# Designing a minibinder against Immunity protein 42

The target was Immunity protein 42 from Pseudomonadota.

Target sequence: MIFGDPYRFAILVEYIPYWSDSSFKNGLFHFYINGKMFPDELTTATLNVDIFSLDDKNALVSFPENKELFDKEIKEAFNTMLGMISPNLVDSNLDVPEDFESSYIYKASTENIDDFGSSVFAVSYDDIVRIIGAKRRILRYDNNGCGYWEDIPKPDFYEAKIYKDEVKEIIANIKKYYISL

Starting binder sequence: TKKKKKKLKIIQEFIEGVVKFLKDKGYSDEEIEEAVRFGINQLLYDDDDRVSASRVLRKAHKYLLNRKIFGR

Here is the predicted structure of the unmutated complex.
């Protein structure tokens, strides 16, 4: 099912019994931001992990307020919030001190989105939330089967500004859907 | 790096339990070795420093599922 408007903000959640077992309910989990799907390809999600990461620590629930980030140019806003997790995610040449304290306050993306090289952040002002997503890296494998991240030099940034109440309704309906499984 | 070495040491403490769980699911030793290697590598290059037995297991198990379902 798609919860919300995929041309603004939506979440696709689909339980697929054939992909699941007695331990895990698996299926599809994707954000849609301004018509773009995150992750950008079909993958197996552990549904309870992604759905219940939409909790008080997620920016789509906590609605952290920051007028400067809300008004900032999309790339600069995204990179500011990404740099709060770690500066080397924005610029791989930066040395990050061992005592650097990561902040996830604006993080909206879930495990399935992160696992395929995308990041999503949310920041609010008044009754509106600004949601920004980008695929910033590709998971590659070397000849030994070891994974590594390849940075995308010029990522495309997608955003939506929607009412907080619309996001609350989307998340509430997703949790009801999951509980009914 | 020194940070990656610390993360790897923590991950290694959880590997035995992850292997046991995947064996109980019926995966072969070869499938499990490949999946655990993938999961370790994905976590080592993740700038999220959080490490837990459940994160290691999920990365490895998603690898196996994505190969079975999508041929990846």

All structures here were modeled, so every effect on binding is a prediction rather than a measurement.

## The end of the binder's third helix

The first step changed binder Phe70 to Arg, which ranked far worse. The phenylalanine had rested against target Trp19, Leu42 and Thr43; with arginine, the model could not place the binder reliably. A charged side chain probably suited this largely hydrophobic patch poorly. The starting design remained the parent sequence.

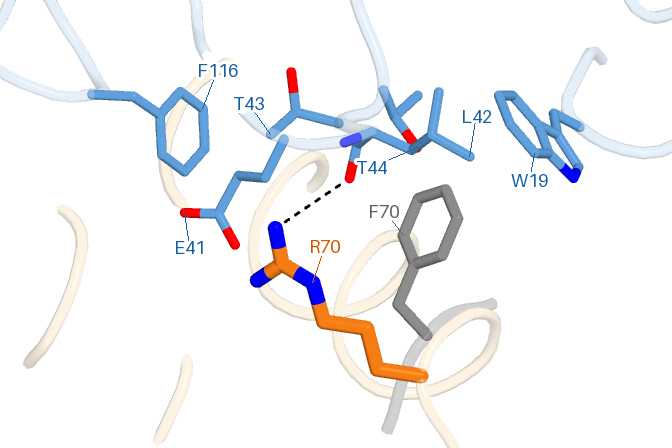
Phe70 to Arg near target Trp19, Leu42 and Thr43, with the old side chain gray, the new one orange and target residues blue. Each close-up shows one of several predicted models, with close polar atoms joined by dashes; the description keeps to bonds found in a majority of the models.

## The second helix

Changing binder Gln42 to Arg was computed to be unfavorable and was dropped. Arginine kept glutamine's hydrogen bond to the backbone of target Asp115, added a salt bridge to that residue, and packed against it and Trp149. However, binder Phe38 lost contact with target Leu139, so the longer side chain may have disturbed nearby packing.

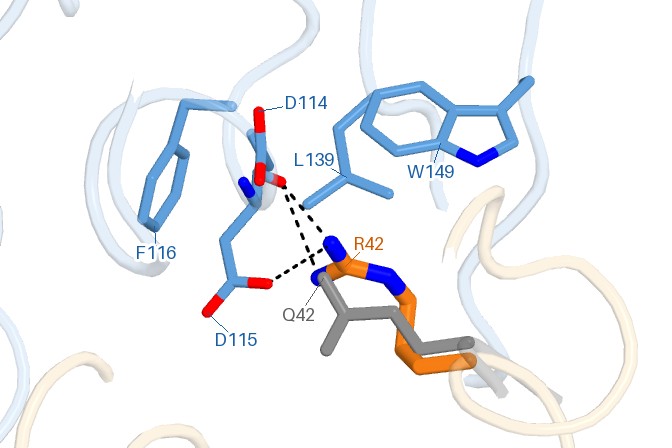
Gln42 to Arg beside target Asp115, Leu139 and Trp149.

Binder Tyr45 to His was predicted to be harmless, but offered no gain and was not kept. Tyrosine had hydrogen-bonded through its backbone to target Trp149, whereas histidine only grazed Arg137 and Trp149. The original contact apparently contributed little.

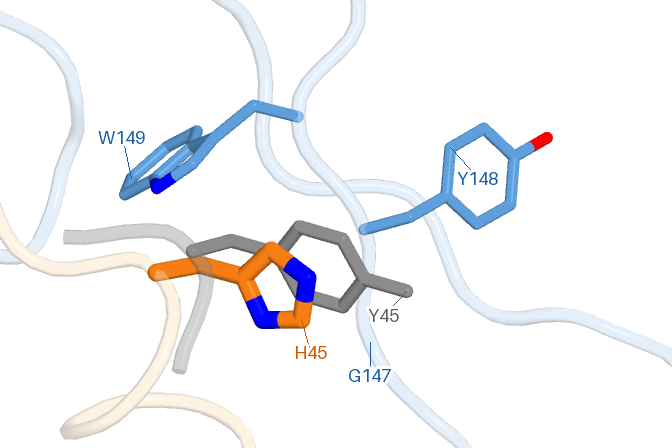
Tyr45 to His near target Gly147, Tyr148 and Trp149.

## Around target Trp19 and Thr44

With binder Ile69 changed to Val, the design ranked worse, and isoleucine stayed. Valine still touched target Trp19 and also met Thr44, while contacts appeared elsewhere, including binder Leu65 against target Asn26. Being one carbon smaller, valine may have fitted the tryptophan less snugly.

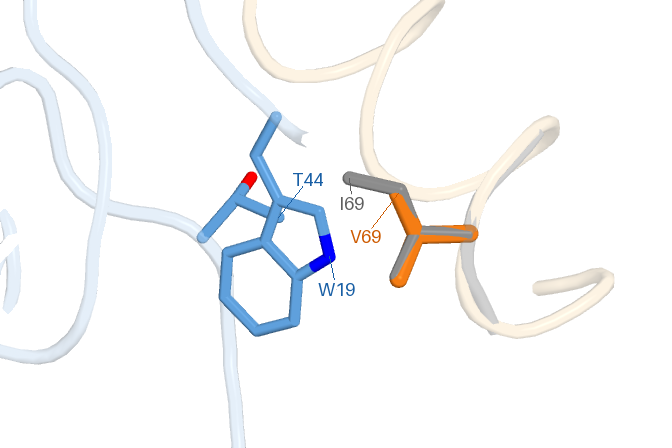
Ile69 to Val beside target Trp19 and Thr44.

The next step, binder Leu65 to Met, was predicted to be harmful and was discarded. Both side chains lay against target Thr44, and binder Lys25 and Arg37 even gained hydrogen bonds to the target. The contacts did not explain the loss, though holding a flexible methionine in place can carry a cost.

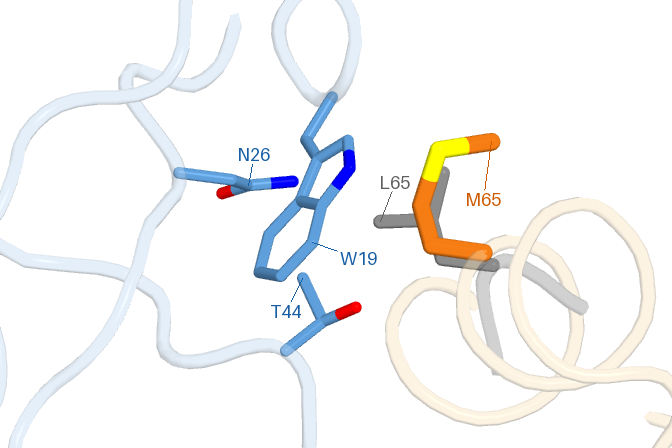
Leu65 to Met near target Trp19, Asn26 and Thr44.

Binder Ile69 to Met made the design less likely to bind, by the model, and was set aside. Methionine retained the contact with target Trp19 and reached Tyr18 too. That reach may not have compensated for losing isoleucine's compact, branched shape.

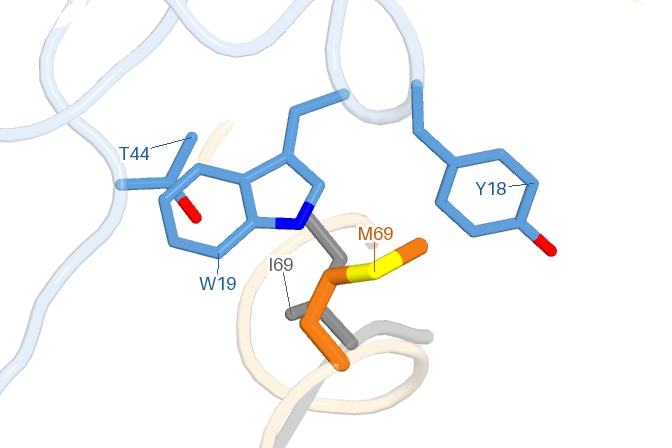
Ile69 to Met beside target Tyr18 and Trp19.

## Acidic residues on the target

Two binder substitutions came together, Lys62 to Ser and Arg72 to Tyr, and the pair ranked worse. Lysine had formed a hydrogen bond with target Asn112 and a salt bridge with Asp115; serine merely brushed Thr44 and Thr46. Tyrosine preserved arginine's hydrogen bond to the backbone of target Leu42 but lost the salt bridge to Glu41.

Binder Arg55 and Arg58 gained salt bridges to the target, apparently without making up the difference. Either substitution could have been responsible, and neither was retained.

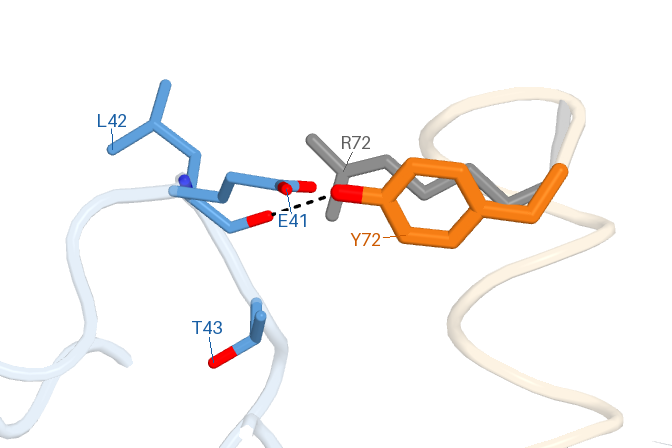
Arg72 to Tyr beside target Glu41, Leu42 and Thr43.

## Target strands and the Trp19 patch

Replacing binder Asn41 with Ile was computed to be unfavorable, leaving the parent sequence unchanged. Packing shifted from target Cys146 to Gly147, and binder Arg55 gained a salt bridge to target Glu111. A strand's exposed backbone offers polar groups, which may have suited asparagine's amide better than a hydrocarbon.

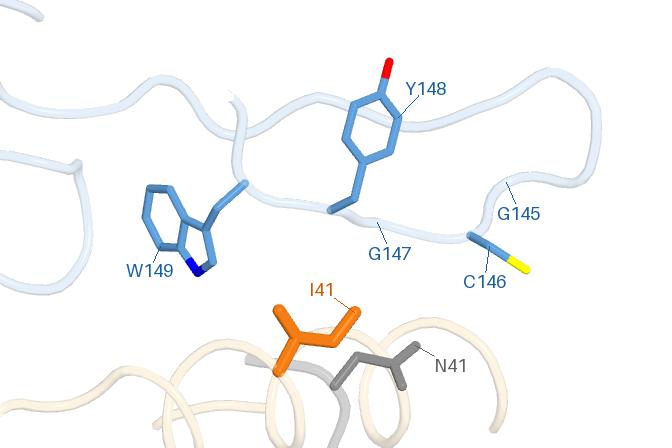
Asn41 to Ile beside target Cys146, Gly147 and Trp149.

Binder Ile69 to Phe ranked worse and was not adopted. Like methionine, the ring contacted both target Tyr18 and Trp19. With smaller, more flexible and bulkier replacements all predicted to be harmful, this position seemed to depend on isoleucine's shape as well as its hydrophobicity.

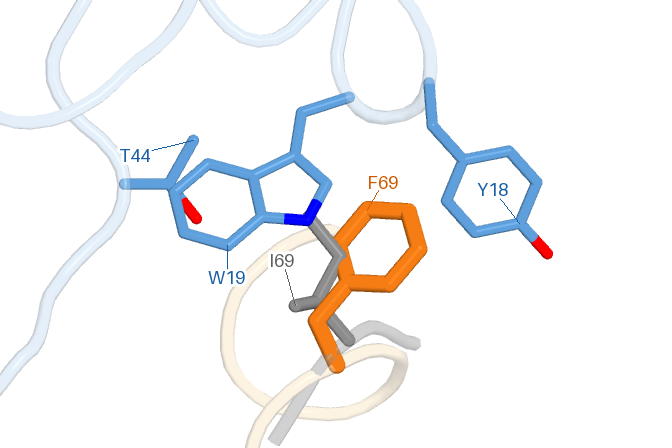
Ile69 to Phe beside target Tyr18 and Trp19.

## The middle of the third helix

The following step combined binder Ala60 to Met with Tyr63 to Phe, and it ranked better. Neither original residue had touched the target consistently. Methionine did not either, and phenylalanine made only glancing contact with target Tyr141.

Elsewhere, binder Phe21 gained packing against target Ser23, and binder Arg55 gained packing and a salt bridge with target Glu111. Binder Gln42 and Lys62 lost their hydrogen bonds to target Asp115 and Asn112, respectively. The benefit may have been indirect, through how the binder's helices sat together, and could not be assigned to either substitution alone. Both entered the new parent sequence.

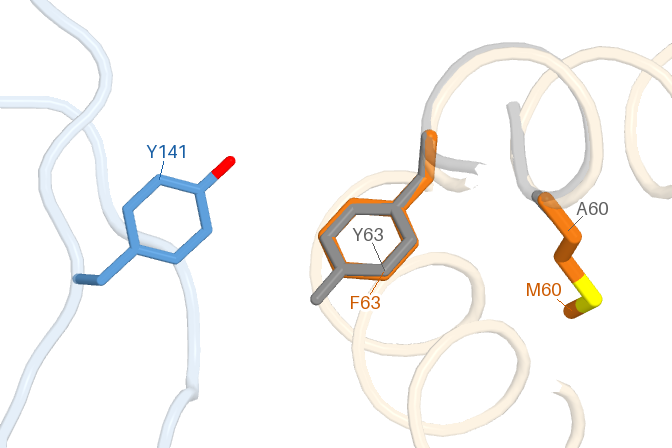
Ala60 to Met and Tyr63 to Phe, shown with target Tyr141.

Binder Lys62 to Arg made the design more likely to bind, by the model, and was carried forward. Arginine kept the salt bridges that lysine now made with target Glu111 and Asp115, and added hydrogen bonds to Asn112 and the backbone of Thr44. Binder Asn66 also gained packing against that threonine. Arginine's broad guanidinium group can donate hydrogen bonds in several directions, which probably let it link the target's acidic helix to the neighboring loop.

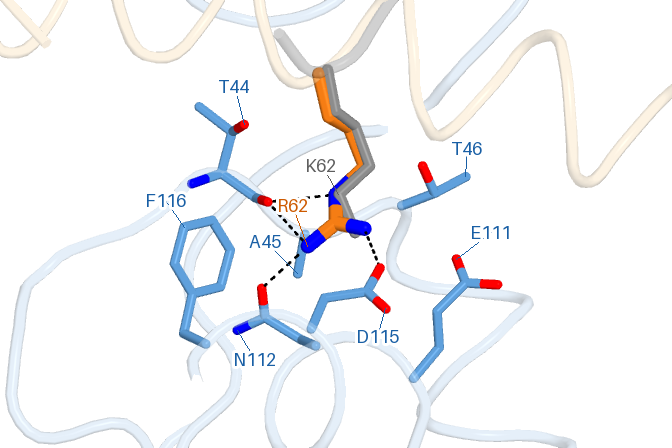
Lys62 to Arg among target Thr44, Glu111, Asn112 and Asp115.

Changing binder Arg62 to Ser ranked far worse, so arginine stayed. Serine lost the salt bridges and hydrogen bonds, and scarcely reached target Thr44. Binder Arg55 also lost its salt bridge to target Asp115, while binder Arg58 switched its charge partner from target Glu111 to Asp50. A long, positive side chain at position 62 appeared to organize this whole region.

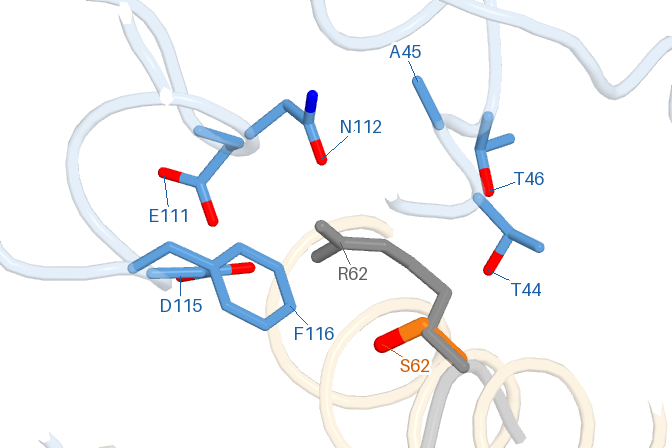
Arg62 to Ser near target Thr44, Glu111, Asn112 and Asp115.

## Target Tyr141, Cys146 and Phe24

Together, binder Phe38 to Val and His61 to Asn were predicted to be harmful and were not kept. Phenylalanine had spanned target Leu139, Tyr141 and Gly147, whereas valine reached only Tyr141. Asparagine still touched target Phe24, but without histidine's aromatic ring, and binder Phe21 lost contact with target Ser23. This step alone could not separate the two substitutions.

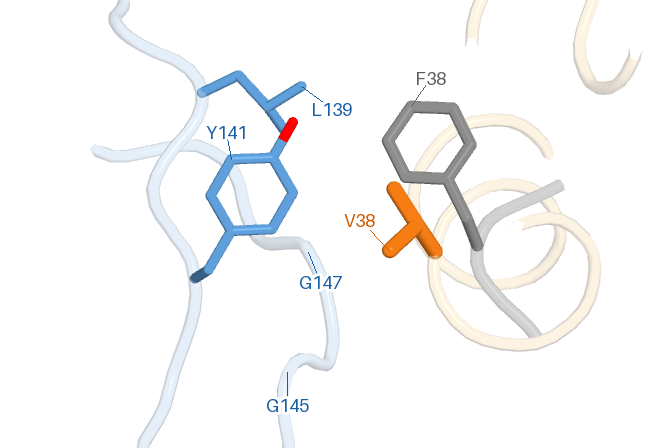
Phe38 to Val near target Leu139, Tyr141 and Gly147.

Pairing binder Arg37 to Lys with Asp46 to Gly ranked worse, and the parent sequence stood. Lysine lay against target Cys146, as arginine had. Glycine removed a negative charge near target Asp115, which should ease repulsion, but it made no lasting contact and may have loosened the binder's loop. Binder Gln42 gained packing with target Trp149, while binder Arg55 lost packing with target Glu111.

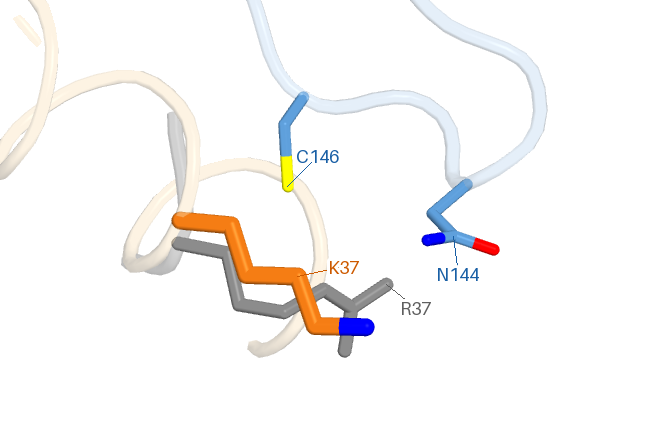
Arg37 to Lys beside target Asn144 and Cys146.

On its own, binder Arg37 to Lys ranked about the same and was not taken up. Here lysine had no stable contact with the target, so arginine's packing on Cys146 seemed dispensable. This suggested that Asp46 to Gly, alone or in combination, had caused the preceding loss.

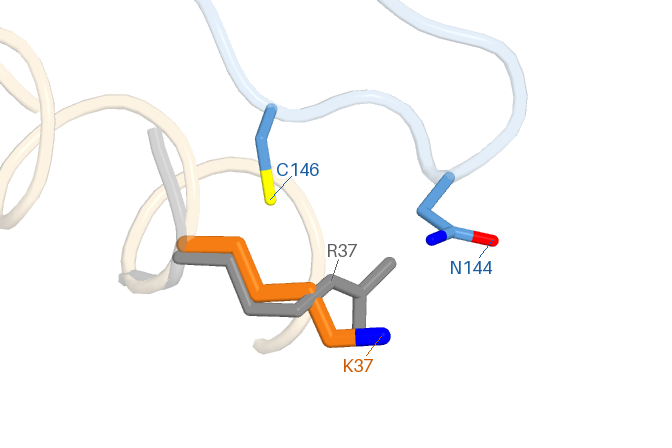
Arg37 to Lys, shown with target Asn144 and Cys146.

Binder Arg37 to Lys combined with Phe38 to Val was predicted to be harmless, without displacing the parent sequence. Lysine touched target Cys146, and valine again kept only Tyr141. Binder Gln42 and Tyr45 gained contacts with target Trp149 and Arg137, respectively, while binder Phe21 and Leu57 lost theirs with target Ser23 and Phe24. Valine's tolerance here pointed to His61 to Asn as the likelier cause of the earlier loss, although that substitution was never tested alone.

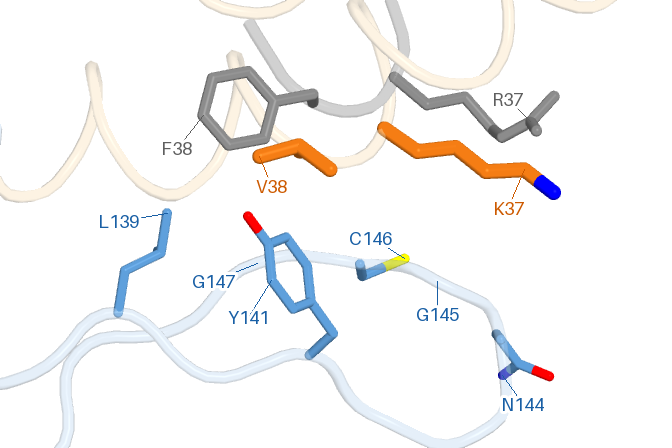
Arg37 to Lys and Phe38 to Val near target Leu139, Tyr141 and Cys146.

## The whole interface

The best design carried Ala60 to Met, Lys62 to Arg and Tyr63 to Phe. It ranked far better than the start, with a confidently predicted interface.

Final binder sequence: TKKKKKKLKIIQEFIEGVVKFLKDKGYSDEEIEEAVRFGINQLLYDDDDRVSASRVLRKMHRFLLNRKIFGR

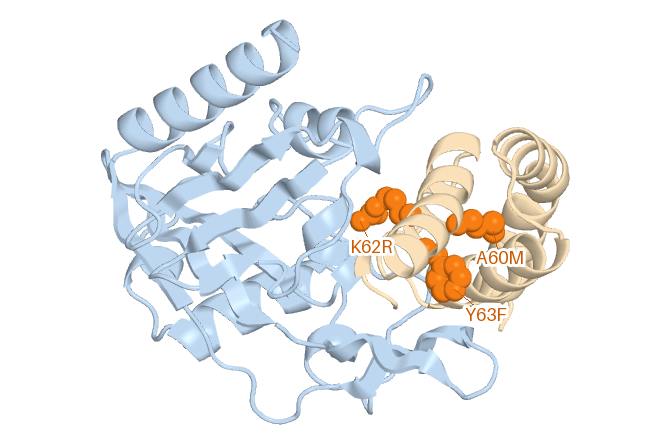
The final complex, with the target pale blue, the binder pale orange and side chains that differ from the start as orange spheres.

The predictions favored two anchors on the binder's third helix. One was Arg62, bridging target Glu111, Asn112, Asp115 and the Thr44 backbone, with binder Arg55, Arg58 and Lys59 supplying further positive charge. The other was hydrophobic: binder Phe70 against target Trp19, Leu42 and Thr43, with Ile69 beside it and Leu65 on target Thr44.

The model also preferred binder Met60 and Phe63 as a pair, and polar, uncharged Asn41 and Gln42 near the target's strands. Keeping binder His61, Asp46 and Arg72 had weaker support, since each was changed only alongside another residue. Binder positions 37 and 45, and probably 38, tolerated the replacements tried.

Above all, the predictions argued against a positive charge at binder position 70 or a short side chain at 62. They also disfavored reshaping Ile69, even when the replacement touched more of the target.